Side-chain changes in a nanobody against integrase

The target was an integrase, or possibly one domain of it. The site was a mostly helical surface with both hydrophobic and polar residues.

Target sequence: MHAEVPTIPPVINVDAELDHWRRQHADGALPHNSFGSYVPWIKFACDSLITQPRASNAQRDEMFQTQYALQIMPRLSESQAREFVDRCWQHVYQTSPVRLQDAPRLRA

Starting nanobody sequence: EVQLLESGGGEVQPGGSLRLSCAASGFSVGENPLSWYRQAPGKQREWVSTIFPDGSLKYAESVKGRFTISRDNAKNTLYLQMSSLRAEDTAVYYCAKIEVVGLFFLAPVTSWGQGTLVTVKP

Co-folded model of the target and the binder:
Amino acid sequence: MHAEVPTIPPVINVDAELDHWRRQHADGALPHNSFGSYVPWIKFACDSLITQPRASNAQRDEMFQTQYALQIMPRLSESQAREFVDRCWQHVYQTSPVRLQDAPRLRA
Amino acid sequence: EVQLLESGGGEVQPGGSLRLSCAASGFSVGENPLSWYRQAPGKQREWVSTIFPDGSLKYAESVKGRFTISRDNAKNTLYLQMSSLRAEDTAVYYCAKIEVVGLFFLAPVTSWGQGTLVTVKP
């Protein structure tokens, strides 16, 4: 399988992402938990992309594993948190300029 | 500058023990959370254990009861005592300083060094 990692960072507005997921939560689109349970993961997803925009999928897995292991007060199970973080990451890329149009052509 | 240097790896039989060391410079080992990670051949690097400034400890489920993280502030050194070693523990082991990244999360912030290889013979 040939996967290309984008080299152009997505455009990220943390407040806009928080507003998006707050609306999704209010609409019942998130599993039953308080919105506060999701806030740390929205922030983590944004910060990981802001600080390491060229991270590979393996590096993102490592960042998530570290964050989940080190959180002080877990409110979601690991699988719930990972599934939600994947949705957060995907939403950032879906709302940003298409990476293929903005990226240099990269080959592994 | 912050530097972390791993040592103590080697070959061992299943059920055996090793102690890994991580010599730190450029900061005091008691100031930050410090972690061990490992990377097995063909796999992604995974978190193993963390010691926090207050002395509290966390372990990955796969190593609980077999590995003990500790530090010696006078020697500015982090340790990982490994016992009851299994073939799946074969990996290059790395230490890392943990800091807040961005505003909201903790992550390793050091460049990954060469690590120290642990081989558990089948």

Every structure and binding effect described here was computed, not measured. Residues are numbered sequentially along each chain, without an antibody numbering scheme. Each variant was made from the best design so far, called the reference, and compared with it.

At the start, the binder's framework residues Y37, R45 and W47 met target T66, E62 and Q65, respectively. Its CDR2 residues T50 and F52 rested on target L70, and its CDR3 backbone formed hydrogen bonds with target D47 and Q67.

When I98T was made in CDR3, predicted affinity slipped. The isoleucine had only grazed target L70, and the threonine variant could not be placed reliably, so the contacts did not explain the loss.

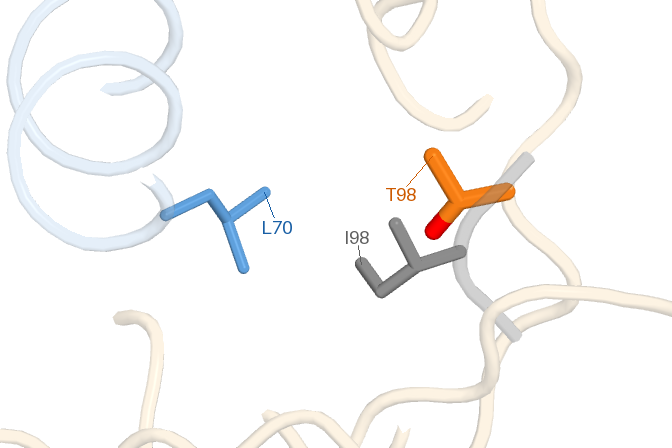
I98T beside target L70, with the old side chain gray, the new one orange and the target blue. These views use one predicted model apiece and draw its polar contacts as dashes; the text counts only contacts that most of the models share.

Against the reference, the CDR3 variant F105G ranked lower for predicted binding. The phenylalanine had lain against target F44, D47, S48 and Q67, while glycine gave no dependable pose. In the starting loop, that ring probably helped seat the binder.

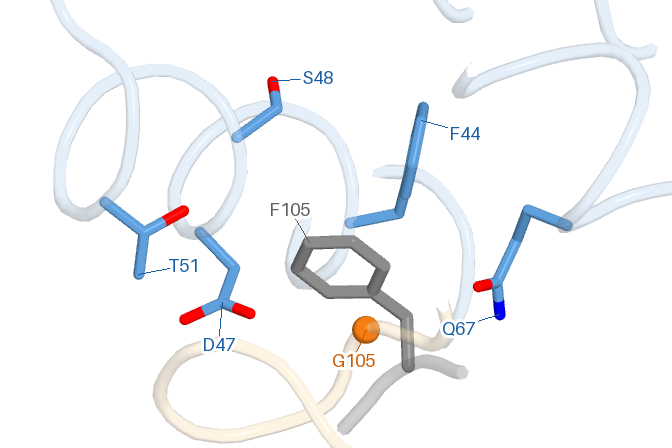
F105G with target F44, D47, S48, T51 and Q67.

The CDR3 change P108L greatly improved predicted affinity. Proline had just brushed target T66, whereas leucine packed against target M63. Binder F104 also gained contact with target V14, and binder L106 with target F44 and D47, though binder W47 lost its packing on target Q65. Leucine plausibly suited the hydrophobic methionine, and removing proline's constraint may have let the loop settle. This variant became the reference.

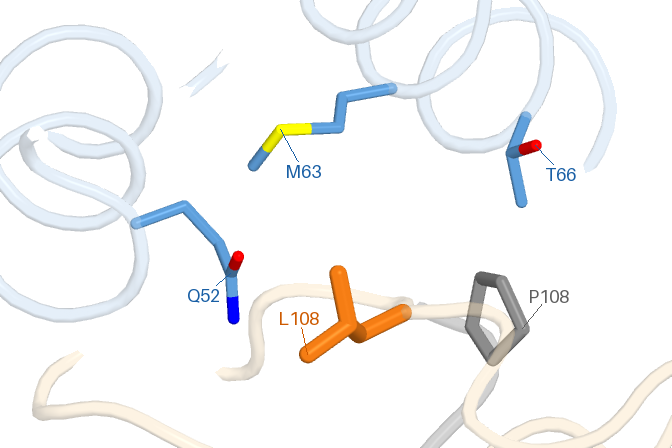
P108L with target Q52, M63 and T66.

All told, the CDR2 variant F52L was predicted to bind about as well as the reference, and it was not kept. Both side chains covered target L70. Among several nearby shifts, binder P33 gained contact with that leucine while binder T50 lost it. An aromatic ring seemed unnecessary here.

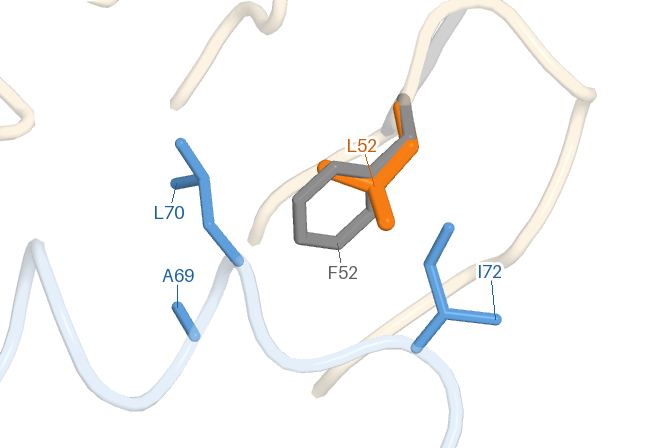
F52L with target A69, L70 and I72, the old binder laid onto the new pose.

With L108Q, the binder's modelled affinity fell sharply. Glutamine traded the packing against target M63 for a hydrogen bond to target T51. A polar group must shed water to enter an interface, and this bond apparently could not replace the hydrophobic contact.

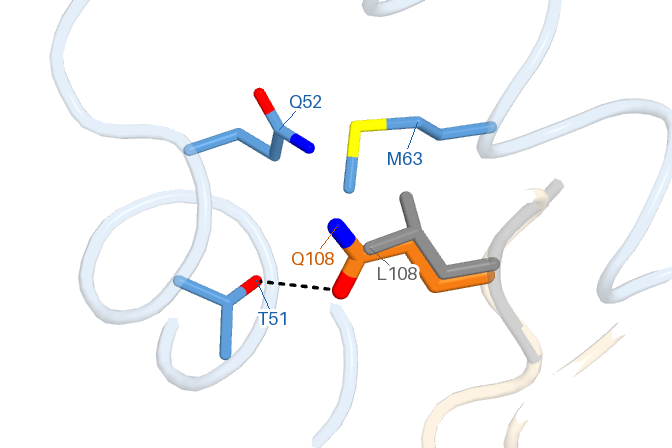
L108Q with target T51, Q52 and M63.

Compared with the reference, F105H ranked about equally for predicted binding and was not carried forward. In the loop containing L108, binder F105 held the target only through a backbone hydrogen bond to Q67. Histidine preserved that bond, which likely explained the tie.

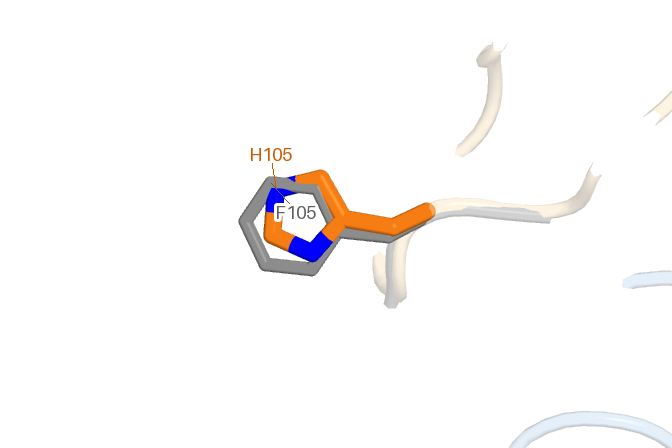
F105H, with no target residue close enough to be drawn.

The neighbouring change F104L severely weakened predicted affinity. Phenylalanine had nestled against target V14, K43 and D47, with its backbone hydrogen-bonded to D47. Leucine made no lasting target contact, and new packing elsewhere on target A69 and L70 did not compensate. This spot appeared to need the ring's reach and flat face as well as its hydrophobicity.

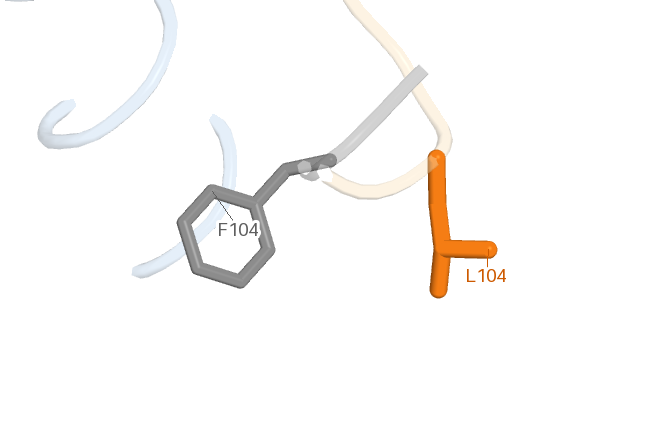
F104L, with the old binder laid onto the new pose and no target residue near enough to draw.

Overall, the CDR3 variant A107F was predicted to bind more strongly. It retained alanine's backbone hydrogen bond to target Q67 and added packing against target Q67 and L70. Binder K58 also came to rest on that leucine. The ring probably covered surface that a methyl group could not reach. This variant, carrying P108L and A107F, became the reference.

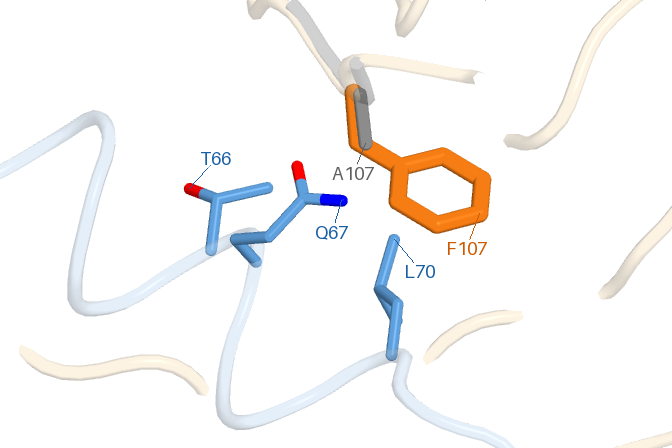
A107F with target T66, Q67 and L70.

When G102S was made in CDR3, computed affinity declined. Glycine had only skimmed target D47 and T51. Serine formed a hydrogen bond to D47, but binder L103 and F104 lost their backbone bonds to that aspartate, and binder L106 lost contact with target M63. The new bond seemed to cost more than it supplied.

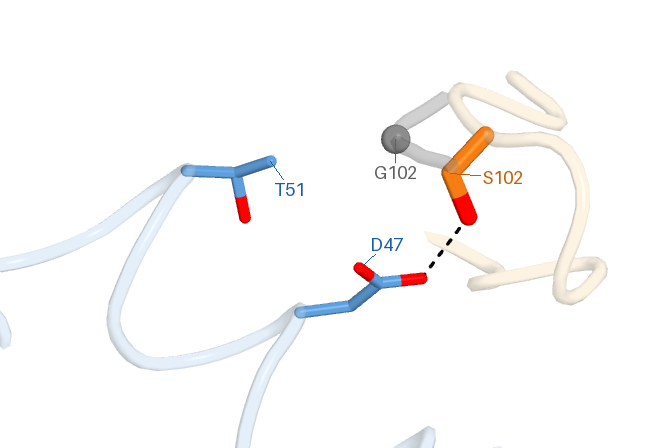
G102S with target D47 and T51.

Benchmarked against the current reference, F105G ranked higher for predicted binding and became the new reference. Both residues made the same backbone hydrogen bond to target Q67, so contacts did not explain the gain, although glycine may have eased the loop's geometry. The same change had hurt the starting design, where the ring packed against the target. Its effect thus depended on the surrounding sequence.

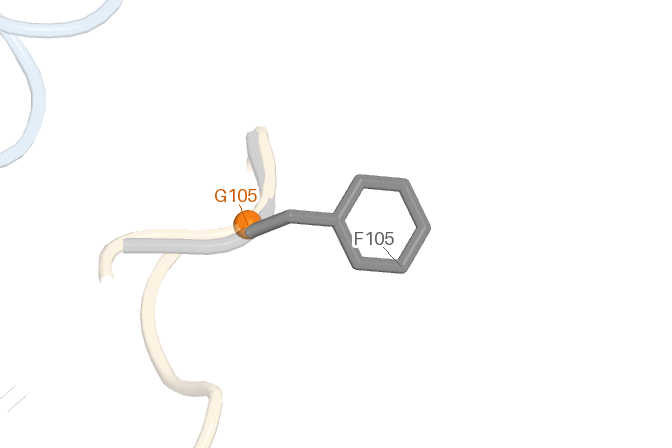
F105G, with no target residue close enough to be drawn.

The change F52M left predicted affinity essentially as it was and was not adopted. Methionine took over the contact with target L70, while binder W47 lost packing on target Q65 and L70. As with leucine, another sizeable hydrophobic side chain seemed sufficient.

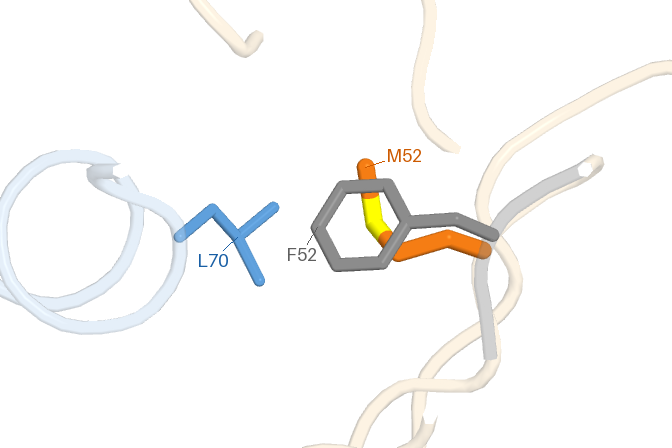
F52M with target L70.

All told, the F107D variant was predicted to bind far more weakly. Phenylalanine had supplied packing on target Q67 and L70 alongside its backbone bond, and the aspartate variant had no trustworthy pose. A short, charged side chain was presumably a poor partner for the target's leucine.

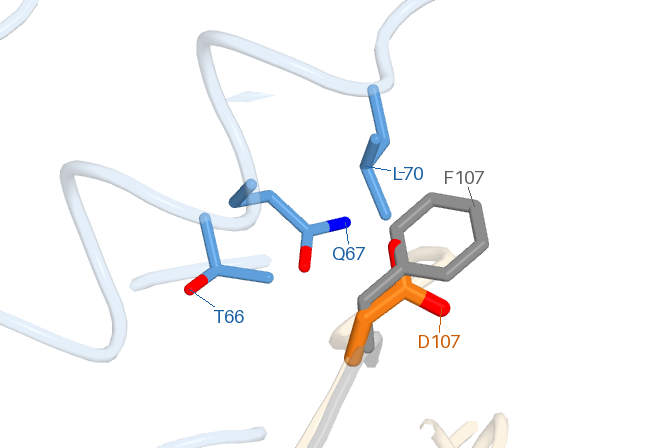
F107D laid onto the earlier design's pose, with target T66, Q67 and L70.

With F107E, modelled affinity also dropped steeply. Again the binder could not be positioned with confidence, leaving its new contacts unknown. Glutamate's extra length brought no rescue, suggesting that the trouble lay in the negative charge, the missing ring or both.

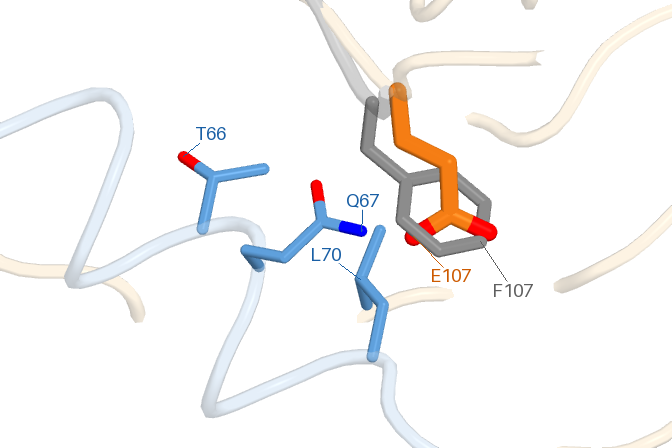
F107E laid onto the earlier design's pose, with target T66, Q67 and L70.

Set against the reference, I98P ranked far lower for predicted binding. Proline pressed against target T66 and L70, which isoleucine had only grazed, and some contacts appeared elsewhere. However, binder R45 lost a backbone hydrogen bond to target Q65, and binder W47 lost packing on target Q65 and L70. Together with I98T, this suggested that isoleucine supported the shape of the CDR3 base.

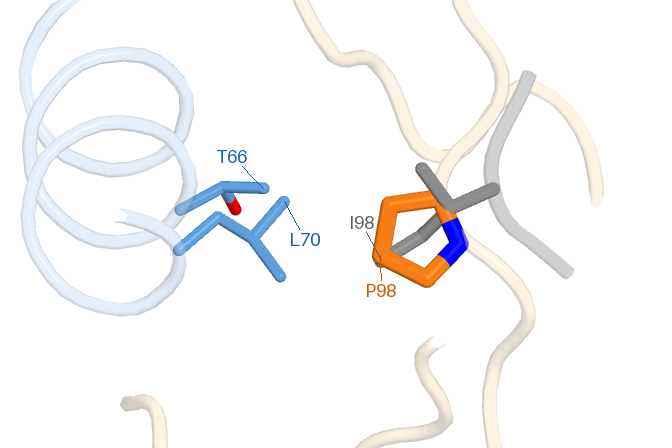
I98P with target T66 and L70.

The CDR3 change L103Y left expected affinity about the same and was not retained. Tyrosine kept the backbone hydrogen bond to target D47 and added contact with target I50. The backbone seemed to matter more here than the extra packing.

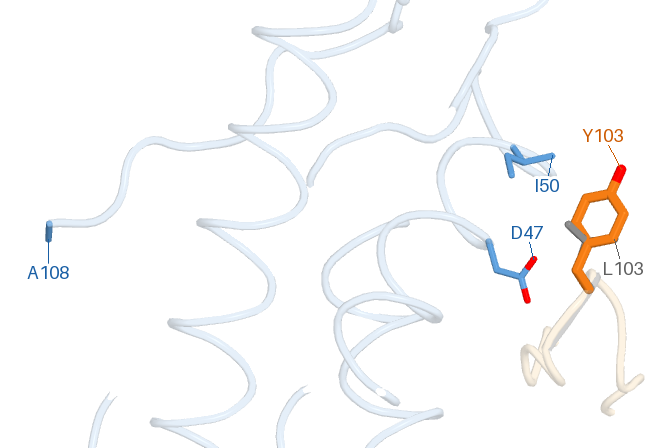
L103Y with target residues D47, I50 and A108.

Overall, the G102K variant was predicted to bind much more weakly. Glycine had sat lightly beside target D47 and T51, but lysine found no stable partner, despite a charge opposite to the aspartate's. Binder L103 and F104 lost their backbone bonds to target D47, and F104 left target V14. A new hydrogen bond from binder K58 to the backbone of target A69 did not offset this.

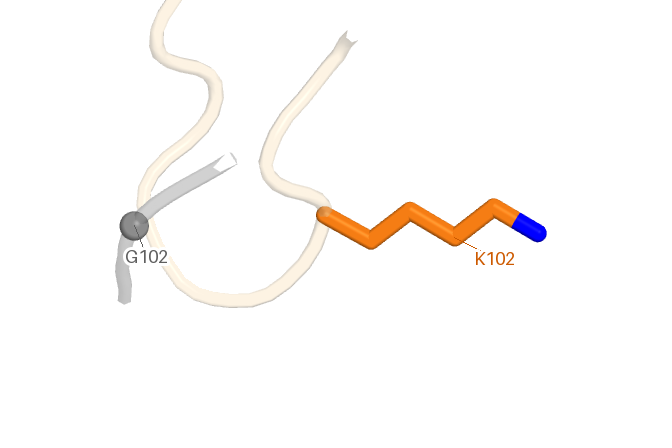
G102K, with the old binder laid onto the new pose and no target residue near enough to draw.

When G102L was made, predicted affinity plunged. Leucine likewise held no consistent target contact, with the same losses and gain elsewhere as lysine. Polar, charged and hydrophobic replacements had all broken the backbone bonds to target D47, so the loop probably needed glycine's small size or backbone freedom.

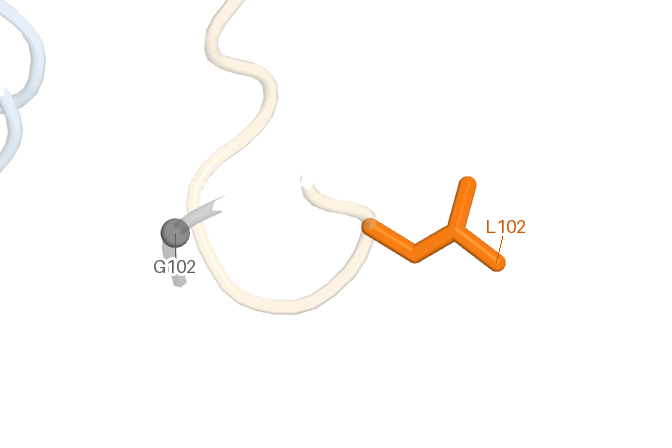
G102L, with the old binder laid onto the new pose and no target residue near enough to draw.

The best design combined F105G, A107F and P108L. It ranked far above the start for predicted binding, and its interface was modelled with confidence.

Final sequence: EVQLLESGGGEVQPGGSLRLSCAASGFSVGENPLSWYRQAPGKQREWVSTIFPDGSLKYAESVKGRFTISRDNAKNTLYLQMSSLRAEDTAVYYCAKIEVVGLFGLFLVTSWGQGTLVTVKP

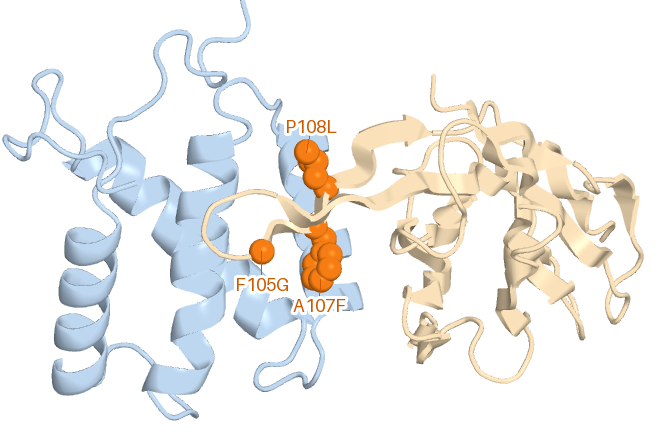
The final complex, with the target pale blue, the binder pale orange and the side chains that differ from the start as orange spheres.

For this target, the predictions favored a CDR3 that combined hydrophobic packing with backbone hydrogen bonds to target D47 and Q67. They favored phenylalanine at binder position 104 against target V14, K43 and D47, phenylalanine at 107 against target Q67 and L70, and leucine at 108 against target Q52 and M63. Binder L106 covered target F44, D47, S48 and T51, and framework residues Y37, R45 and W47 held the target stretch from E62 to L70, although none of these binder residues was varied.

Around those contacts, the predictions favored isoleucine at binder position 98, glycine at 102 and, with F107 and L108 in place, glycine at 105. Position 52 accepted phenylalanine, leucine or methionine, and 103 accepted leucine or tyrosine. They argued against replacing the ring at 104 with leucine, putting an acid at 107 or glutamine at 108, and adding a side chain at 102 that disturbed the loop's bonds to target D47.